Tuning a nanobody against a YozE SAM-like domain

The target is a YozE SAM-like domain-containing protein from Leuconostoc: MIKFGDWLAEFKDVDRPIGDLANDMISENAIDTFNKVTSVDELPSNLTGEVLTVAIQAFEYYLIDTSVQ

The starting binder is a nanobody of 126 residues: EVQLQASGGGLVQAGGSLRLSCAASGRTDSILIMAWFRQAPGKEREFVTAIMVDIDRPSYTDSVKGRFTISRDNAKNTVYLEMNSLKPEDTAVYYCATITRLSGVGKYDEALYDYWGQGTQVTVSS

Here is the predicted structure of the unmutated complex.
């Protein structure tokens, strides 16, 4: 199952806030950190404000995209 | 804020093919997932296929894998459902739907879809 950091990296060329988050994660070498996230509560604690809002939305999108029936 | 127009249904013999279209208008930049659901007579509406718009990743329910293909126009406003090797059990009203807001569980749950097109009838005769 694809992990959240690797999933998020696929959005690096998307011109929406999720793309900005993906590029920030890549530029900070944080893919492995994001790959450890398995729930919203596990998002990196240094995320605040609008960036945290985008990260929560990205994680919800990840859960929807990777859901199984 | 999003309007969906499904088309392309019809009557076809078993083993035949049809192509459905779903054209989106309005705030199409808000669309995250486009999907097809279907409802056979006397049955609940069920998930058929979806495509993740940003990265063109499709998903299929098991009963249509290998027979149906979802694809998207390069303009990102229309999705297509190519249906091949049609069977009588594929007979249903087909609905396209979108997710534009993130909430809750996975893409198989029709409750997550916030905009719906009018259905288009597909009838497969034996």
């Amino acid at each position: 199952m694809i992990k959240f950091g690797d999933w998020l990296a696929e959005f690096k060329d998307v011109d929406r806030p999720i793309g900005d988050l993906a590029n920030d994660m890549i530029s900070e070498n944080a893919i492995d950190t994001f790959n450890k996230v398995t729930s919203v509560d596990e998002l990196p604690s240094n995320l605040t404000g609008e960036v945290l809002t985008v990260a929560i939305q990205a994680f919800e999108y990840y859960l929807i995209d990777t859901s199984v029936q | 804020e999003v309007q969906l127009q499904a088309s392309g249904g019809g009557l076809v013999q078993a083993g035949g093919s049809l192509r459905l279209s779903c054209a989106a208008s309005g705030r199409t930049d808000s669309i995250l997932i486009m999907a097809w659901f279907r409802q056979a007579p006397g049955k609940e509406r069920e998930f058929v296929t979806a495509i993740m718009v940003d990265i063109d990743r499709p998903s299929y329910t098991d009963s249509v894998k290998g027979r149906f293909t979802i694809s998207r126009d390069n303009a990102k406003n229309t999705v297509y459902l190519e249906m091949n090797s049609l069977k009588p059990e594929d007979t249903a009203v087909y609905y396209c739907a979108t997710i534009t807001r993130l909430s809750g569980v996975g893409k198989y749950d029709e409750a997550l879809y916030d905009y719906w097109g009018q259905g288009t009838q597909v009838t497969v005769s034996s």

The site combines the target's helical residues Trp7, Glu10, Phe11, Gln57, Glu60, Tyr61, Leu63, Ile64 and Asp65 with its loop residues Val14, Arg16, Ser67, Val68 and Gln69. Numbering runs sequentially along each chain rather than following an antibody scheme. All structures and binding outcomes here are computed, and none has been measured. Every mutation is on the binder, and each mutant is compared with the baseline, the best design so far.

The first mutation is Val105 to Gly in CDR3, where the valine only grazes target Ile64. Predicted binding goes up, and this mutant becomes the baseline. Glycine adds no contact itself, but binder Lys107 gains a backbone hydrogen bond to target Ile64, and binder Leu112 packs on that residue too. A more flexible loop may settle more closely.

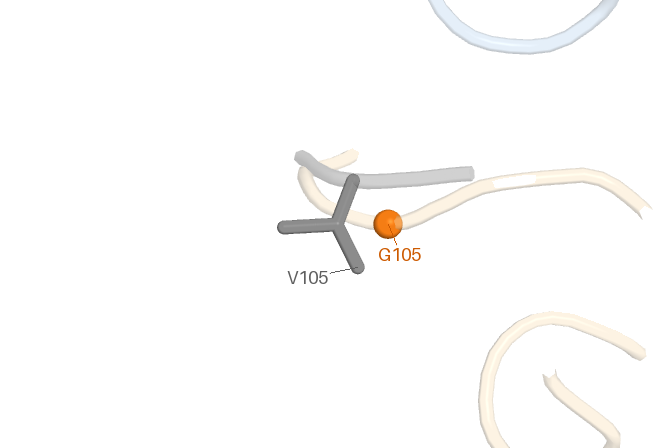
Val105 to Gly, with no target residue near enough to draw; close-ups show old side chains in gray, new ones in orange and target residues in blue. Each close-up shows one of several predicted models, with close polar atoms joined by dashes; only those that persist from model to model count as bonds in the text.

Ile55 to Asn changes a CDR2 residue that packs on target Glu10 and Phe11. The modelled complex is much weaker. Asparagine hydrogen bonds to Glu10 but leaves Phe11, suggesting that a polar bond cannot replace nonpolar cover for this ring.

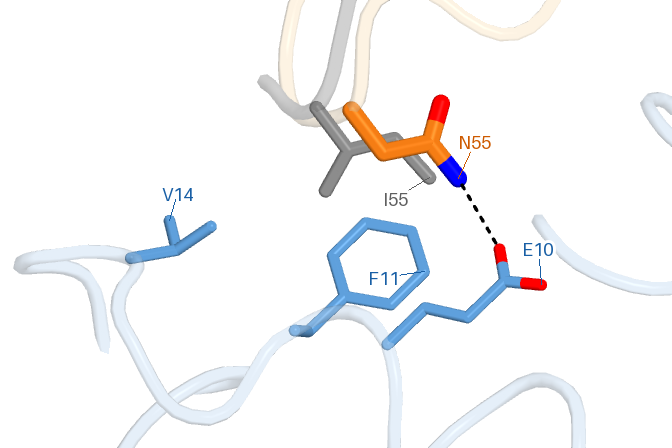
Ile55 to Asn, beside target Glu10, Phe11 and Val14.

Lys107 to Asn alters a CDR3 residue that forms a salt bridge with target Asp65 and hydrogen bonds to target Ile64, Asp65 and Ser67. This mutant is predicted to underperform the baseline badly. It cannot be placed reliably on the target, perhaps because asparagine lacks lysine's reach and charge.

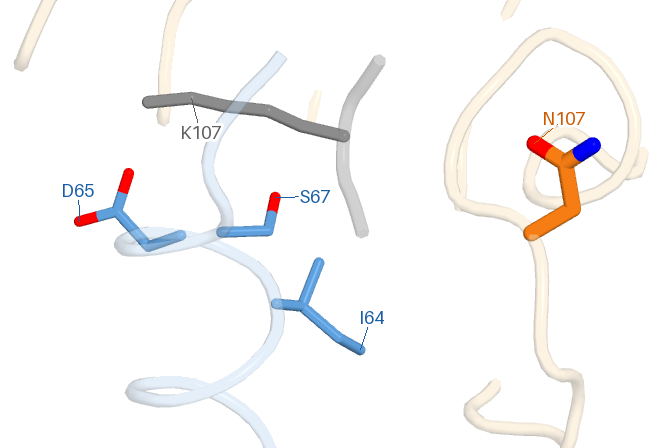
Lys107 to Asn, overlaid on the earlier pose, with target Ile64, Asp65 and Ser67.

Leu102 to Phe and Leu112 to Thr come together in CDR3. Leu102 packs on target Gln57, Glu60, Tyr61 and Ile64, and Leu112 on Ile64. I'd call the pair a predicted winner, and both enter the baseline. Phe102 lies against target Glu60, Leu63 and Ile64, Thr112 has no lasting contact, and binder Ile99 now reaches Ile64. This mutant alone cannot tell us which mutation helps.

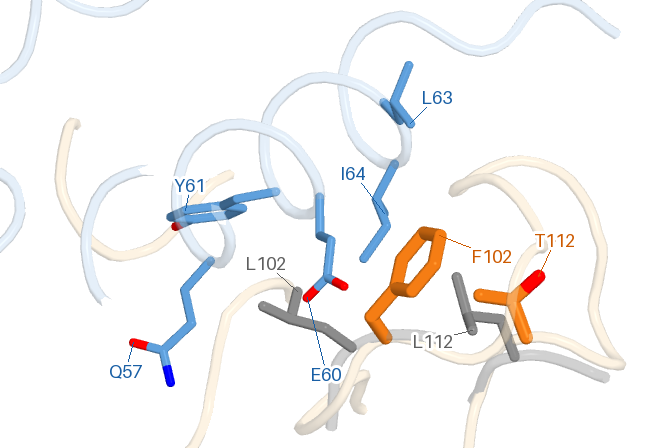
Leu102 to Phe and Leu112 to Thr, with target Gln57, Glu60, Tyr61, Leu63 and Ile64.

Tyr108 to Ala shortens a CDR3 side chain lying across target Ser67, Val68 and Gln69. In the model, this variant looks a far weaker binder. Alanine reaches only Gln69, so the broad ring is probably needed to cover this stretch.

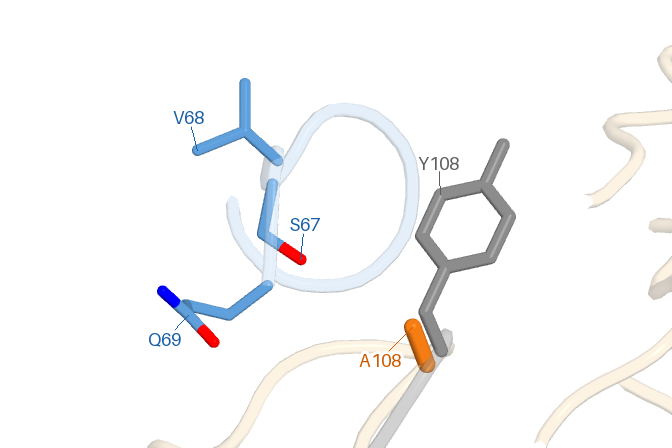
Tyr108 to Ala, with target Ser67, Val68 and Gln69.

Asp29 to Gln changes a CDR1 residue that brushes target Arg16. Predicted binding stays about flat, and the baseline keeps aspartate. Glutamine's contact is just as faint, suggesting that the charge contributes little.

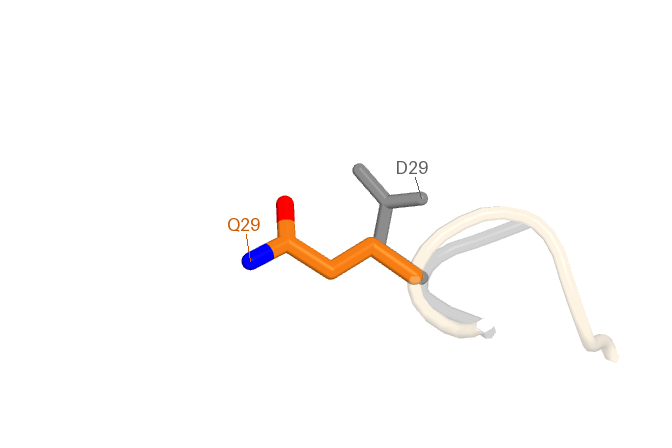
Asp29 to Gln, with no target residue close enough to show.

Gly106 to Asp adds a side chain in CDR3 where glycine lightly touches target Ile64 and Ser67. The computed complex is weaker. Aspartate only skims Ser67, while neighboring binder Lys107 loses its backbone bond to Ile64 and its packing on target Asp65. The side chain may disturb the loop's shape.

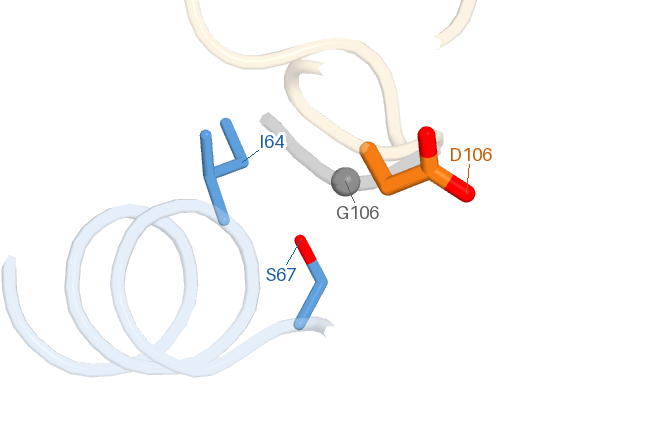
Gly106 to Asp, near target Ile64 and Ser67.

Gly106 to Pro puts a rigid ring at the same lightly touching position. The mutant is expected to fall far short of the baseline. Proline hardly meets target Ser67, and binder Lys107 again loses its backbone bond to target Ile64. Proline may forbid a backbone shape that glycine allows.

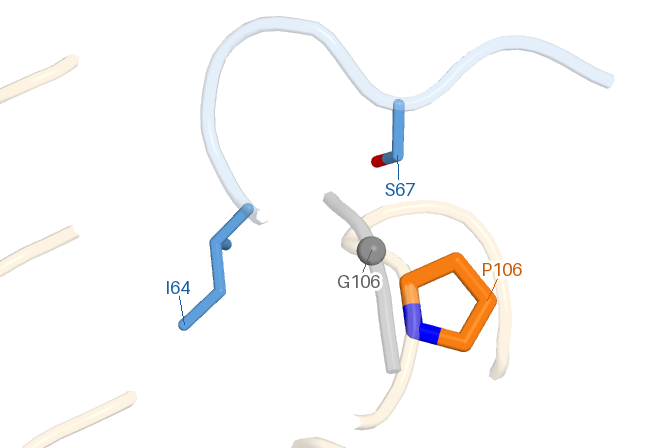
Gly106 to Pro, near target Ile64 and Ser67.

Gly106 to Leu places a large nonpolar group beside target Ile64 and Ser67. I'd call it a heavy loser in predicted binding. Leucine does pack on Ser67, but binder Phe102 and Lys107 both lose contacts with Ile64. The added packing seems to cost the loop its fit.

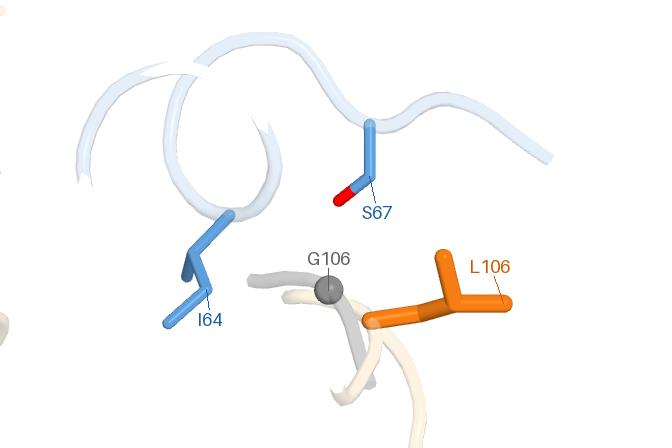
Gly106 to Leu, near target Ile64 and Ser67.

Lys107 to His revisits the binder's salt bridge to target Asp65. The modelled variant appears to bind far more weakly. Histidine keeps hydrogen bonds to target Ile64 and Asp65 but loses the salt bridge and the bond to target Ser67. Together with the asparagine mutant, this points to a need for a long, positively charged side chain.

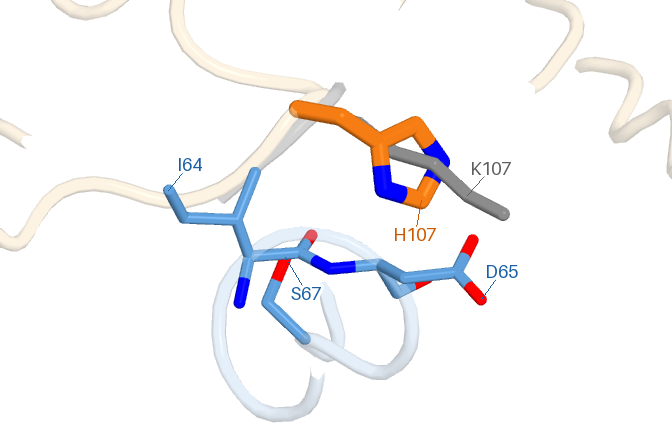
Lys107 to His, with target Ile64, Asp65 and Ser67.

Asp54 to Asn in CDR2 is paired with Phe102 to Tyr. Asp54 forms a salt bridge with target Arg16, hydrogen bonds to target Tyr61 and packs on target Phe11 and Val14, while Phe102 packs on target Glu60, Leu63 and Ile64. Predicted binding goes down. Tyr102 keeps those partners, but Asn54 shifts toward target Gln57 and Tyr61, and binder Met52 leaves target Trp7 and Phe11. Losing the salt bridge may let CDR2 slide, though the two mutations are not tested separately.

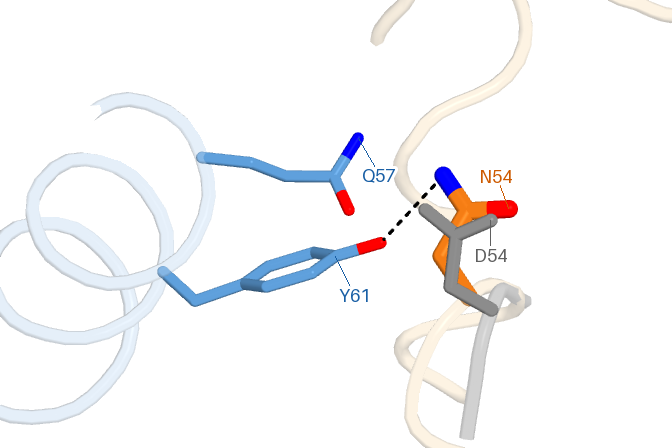
Asp54 to Asn, with the old binder overlaid on the new pose, near target Gln57 and Tyr61.

Gly106 to Ile brings a branched side chain to the glycine that skims target Ile64 and Ser67. The predicted complex is weaker. Isoleucine packs on Ser67, but binder Lys107 loses its backbone bond to Ile64. Every replacement tried here breaks that bond, so the loop probably depends on glycine's small size or backbone freedom.

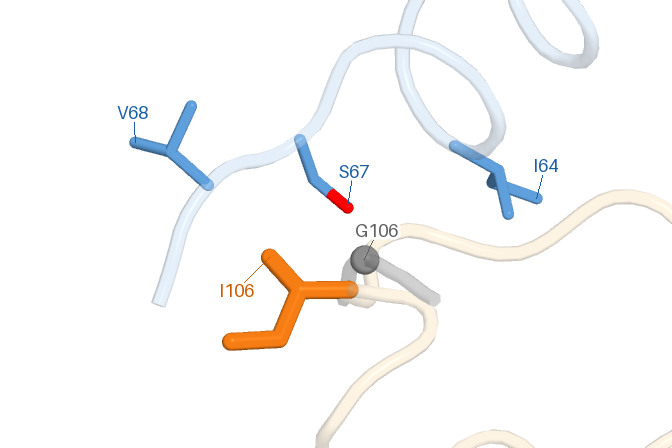
Gly106 to Ile, with target Ile64, Ser67 and Val68.

Asp56 to Gly changes a CDR2 residue with no persistent target contact. This mutant is predicted to outbind the baseline, and replaces it. Glycine makes no steady contact either, and binder Asp54 loses its hydrogen bond to target Tyr61, so the contacts do not explain the gain. Easing the turn or removing a negative charge near an acidic surface might help.

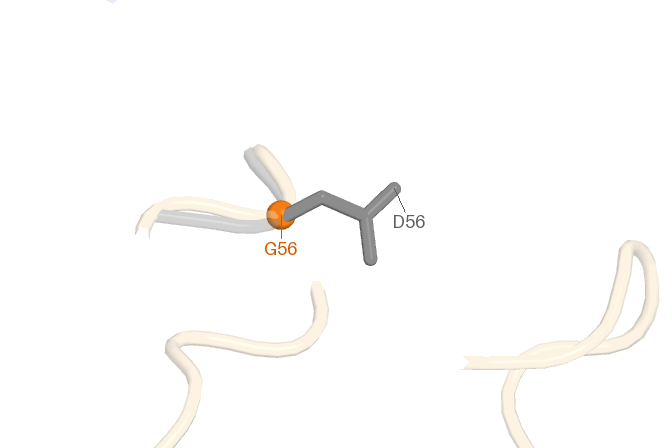
Asp56 to Gly, with no target residue within drawing range.

Phe102 to Leu restores the original residue where the ring now packs on target Glu60 and Ile64. I'd call it a winner in the prediction, and it is carried forward. Leucine meets target Gln57, Glu60 and Tyr61, and binder Thr112 now packs on Ile64. The smaller side chain seems to fit this helix better, hinting that Thr112 drove the earlier paired gain, although the background has since changed.

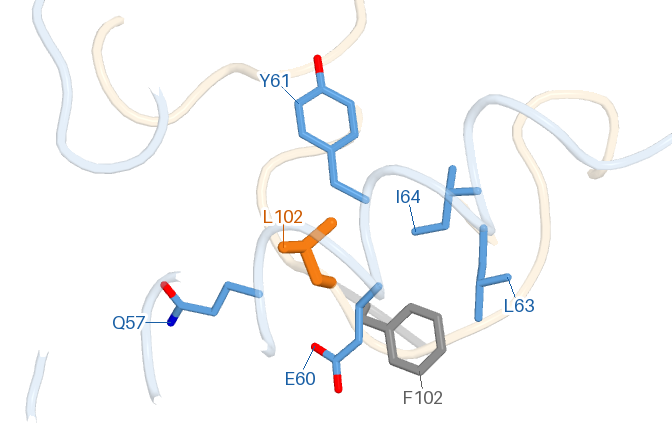
Phe102 to Leu, with target Gln57, Glu60, Tyr61, Leu63 and Ile64.

Thr112 to Ser removes a methyl group from a residue packing on target Ile64. As modelled, this variant seems a much weaker binder. Serine holds no steady contact. Threonine may offer enough nonpolar surface without leucine's bulk, though this small contact may not explain so large a drop.

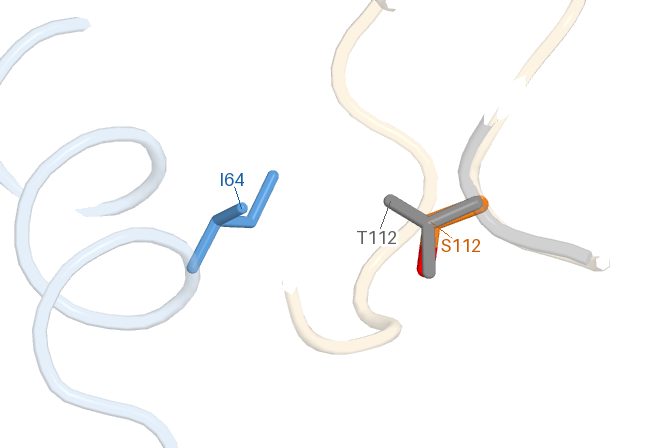
Thr112 to Ser, beside target Ile64.

Leu102 to Ile moves the branch in a side chain resting on target Gln57, Glu60 and Tyr61. Computed binding is roughly flat, so leucine stays. Isoleucine keeps those partners and adds target Ile64, suggesting that either aliphatic shape fits.

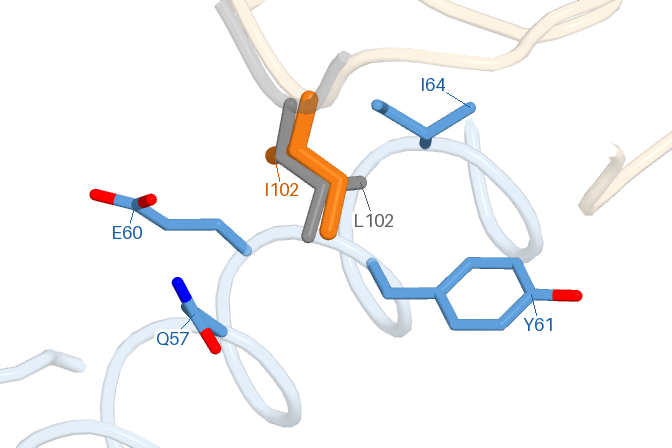
Leu102 to Ile, with target Gln57, Glu60, Tyr61 and Ile64.

Asp29 to Leu changes a residue whose backbone now hydrogen bonds to target Arg16. The predicted complex is little different, and aspartate stays. Leucine only brushes Arg16, so this position again appears tolerant.

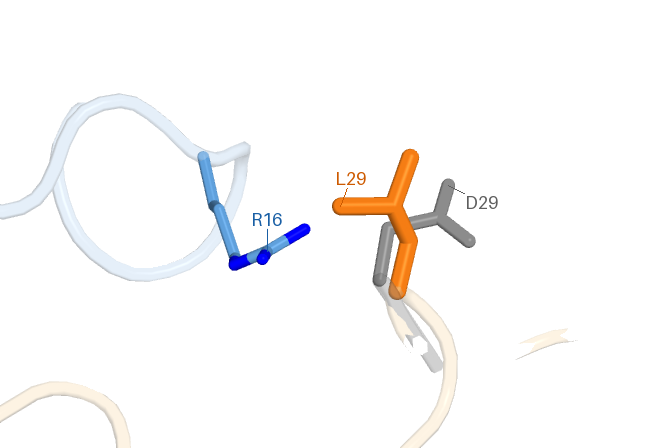
Asp29 to Leu, beside target Arg16.

The best design carries Asp56 to Gly, Val105 to Gly and Leu112 to Thr. It is predicted to bind far better than the start, with a confidently modelled interface.

Its sequence is: EVQLQASGGGLVQAGGSLRLSCAASGRTDSILIMAWFRQAPGKEREFVTAIMVDIGRPSYTDSVKGRFTISRDNAKNTVYLEMNSLKPEDTAVYYCATITRLSGGGKYDEATYDYWGQGTQVTVSS

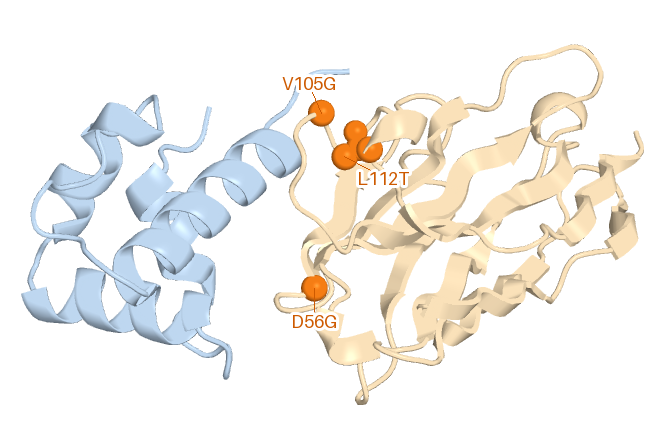
The whole final complex, with the target in pale blue, the binder in pale orange and side chains that differ from the start as orange spheres.

Against this target, the predictions favor a binder with long, positive Lys107 at target Asp65, broad Tyr108 over target Ser67 to Gln69, and nonpolar Ile55 on target Phe11. They prefer leucine or isoleucine at binder position 102 along the helix, threonine at 112 against target Ile64 and, less certainly, acidic Asp54 facing target Arg16. Binder Leu32, Met52 and Arg57 also contribute contacts but are untested. Glycine is favored at binder positions 56, 105 and 106, probably for loop shape, while position 29 is forgiving. The changes to avoid are replacing Gly106, removing the charge at 107, shrinking 108 or 112, and trading the packing at 55 for a polar contact.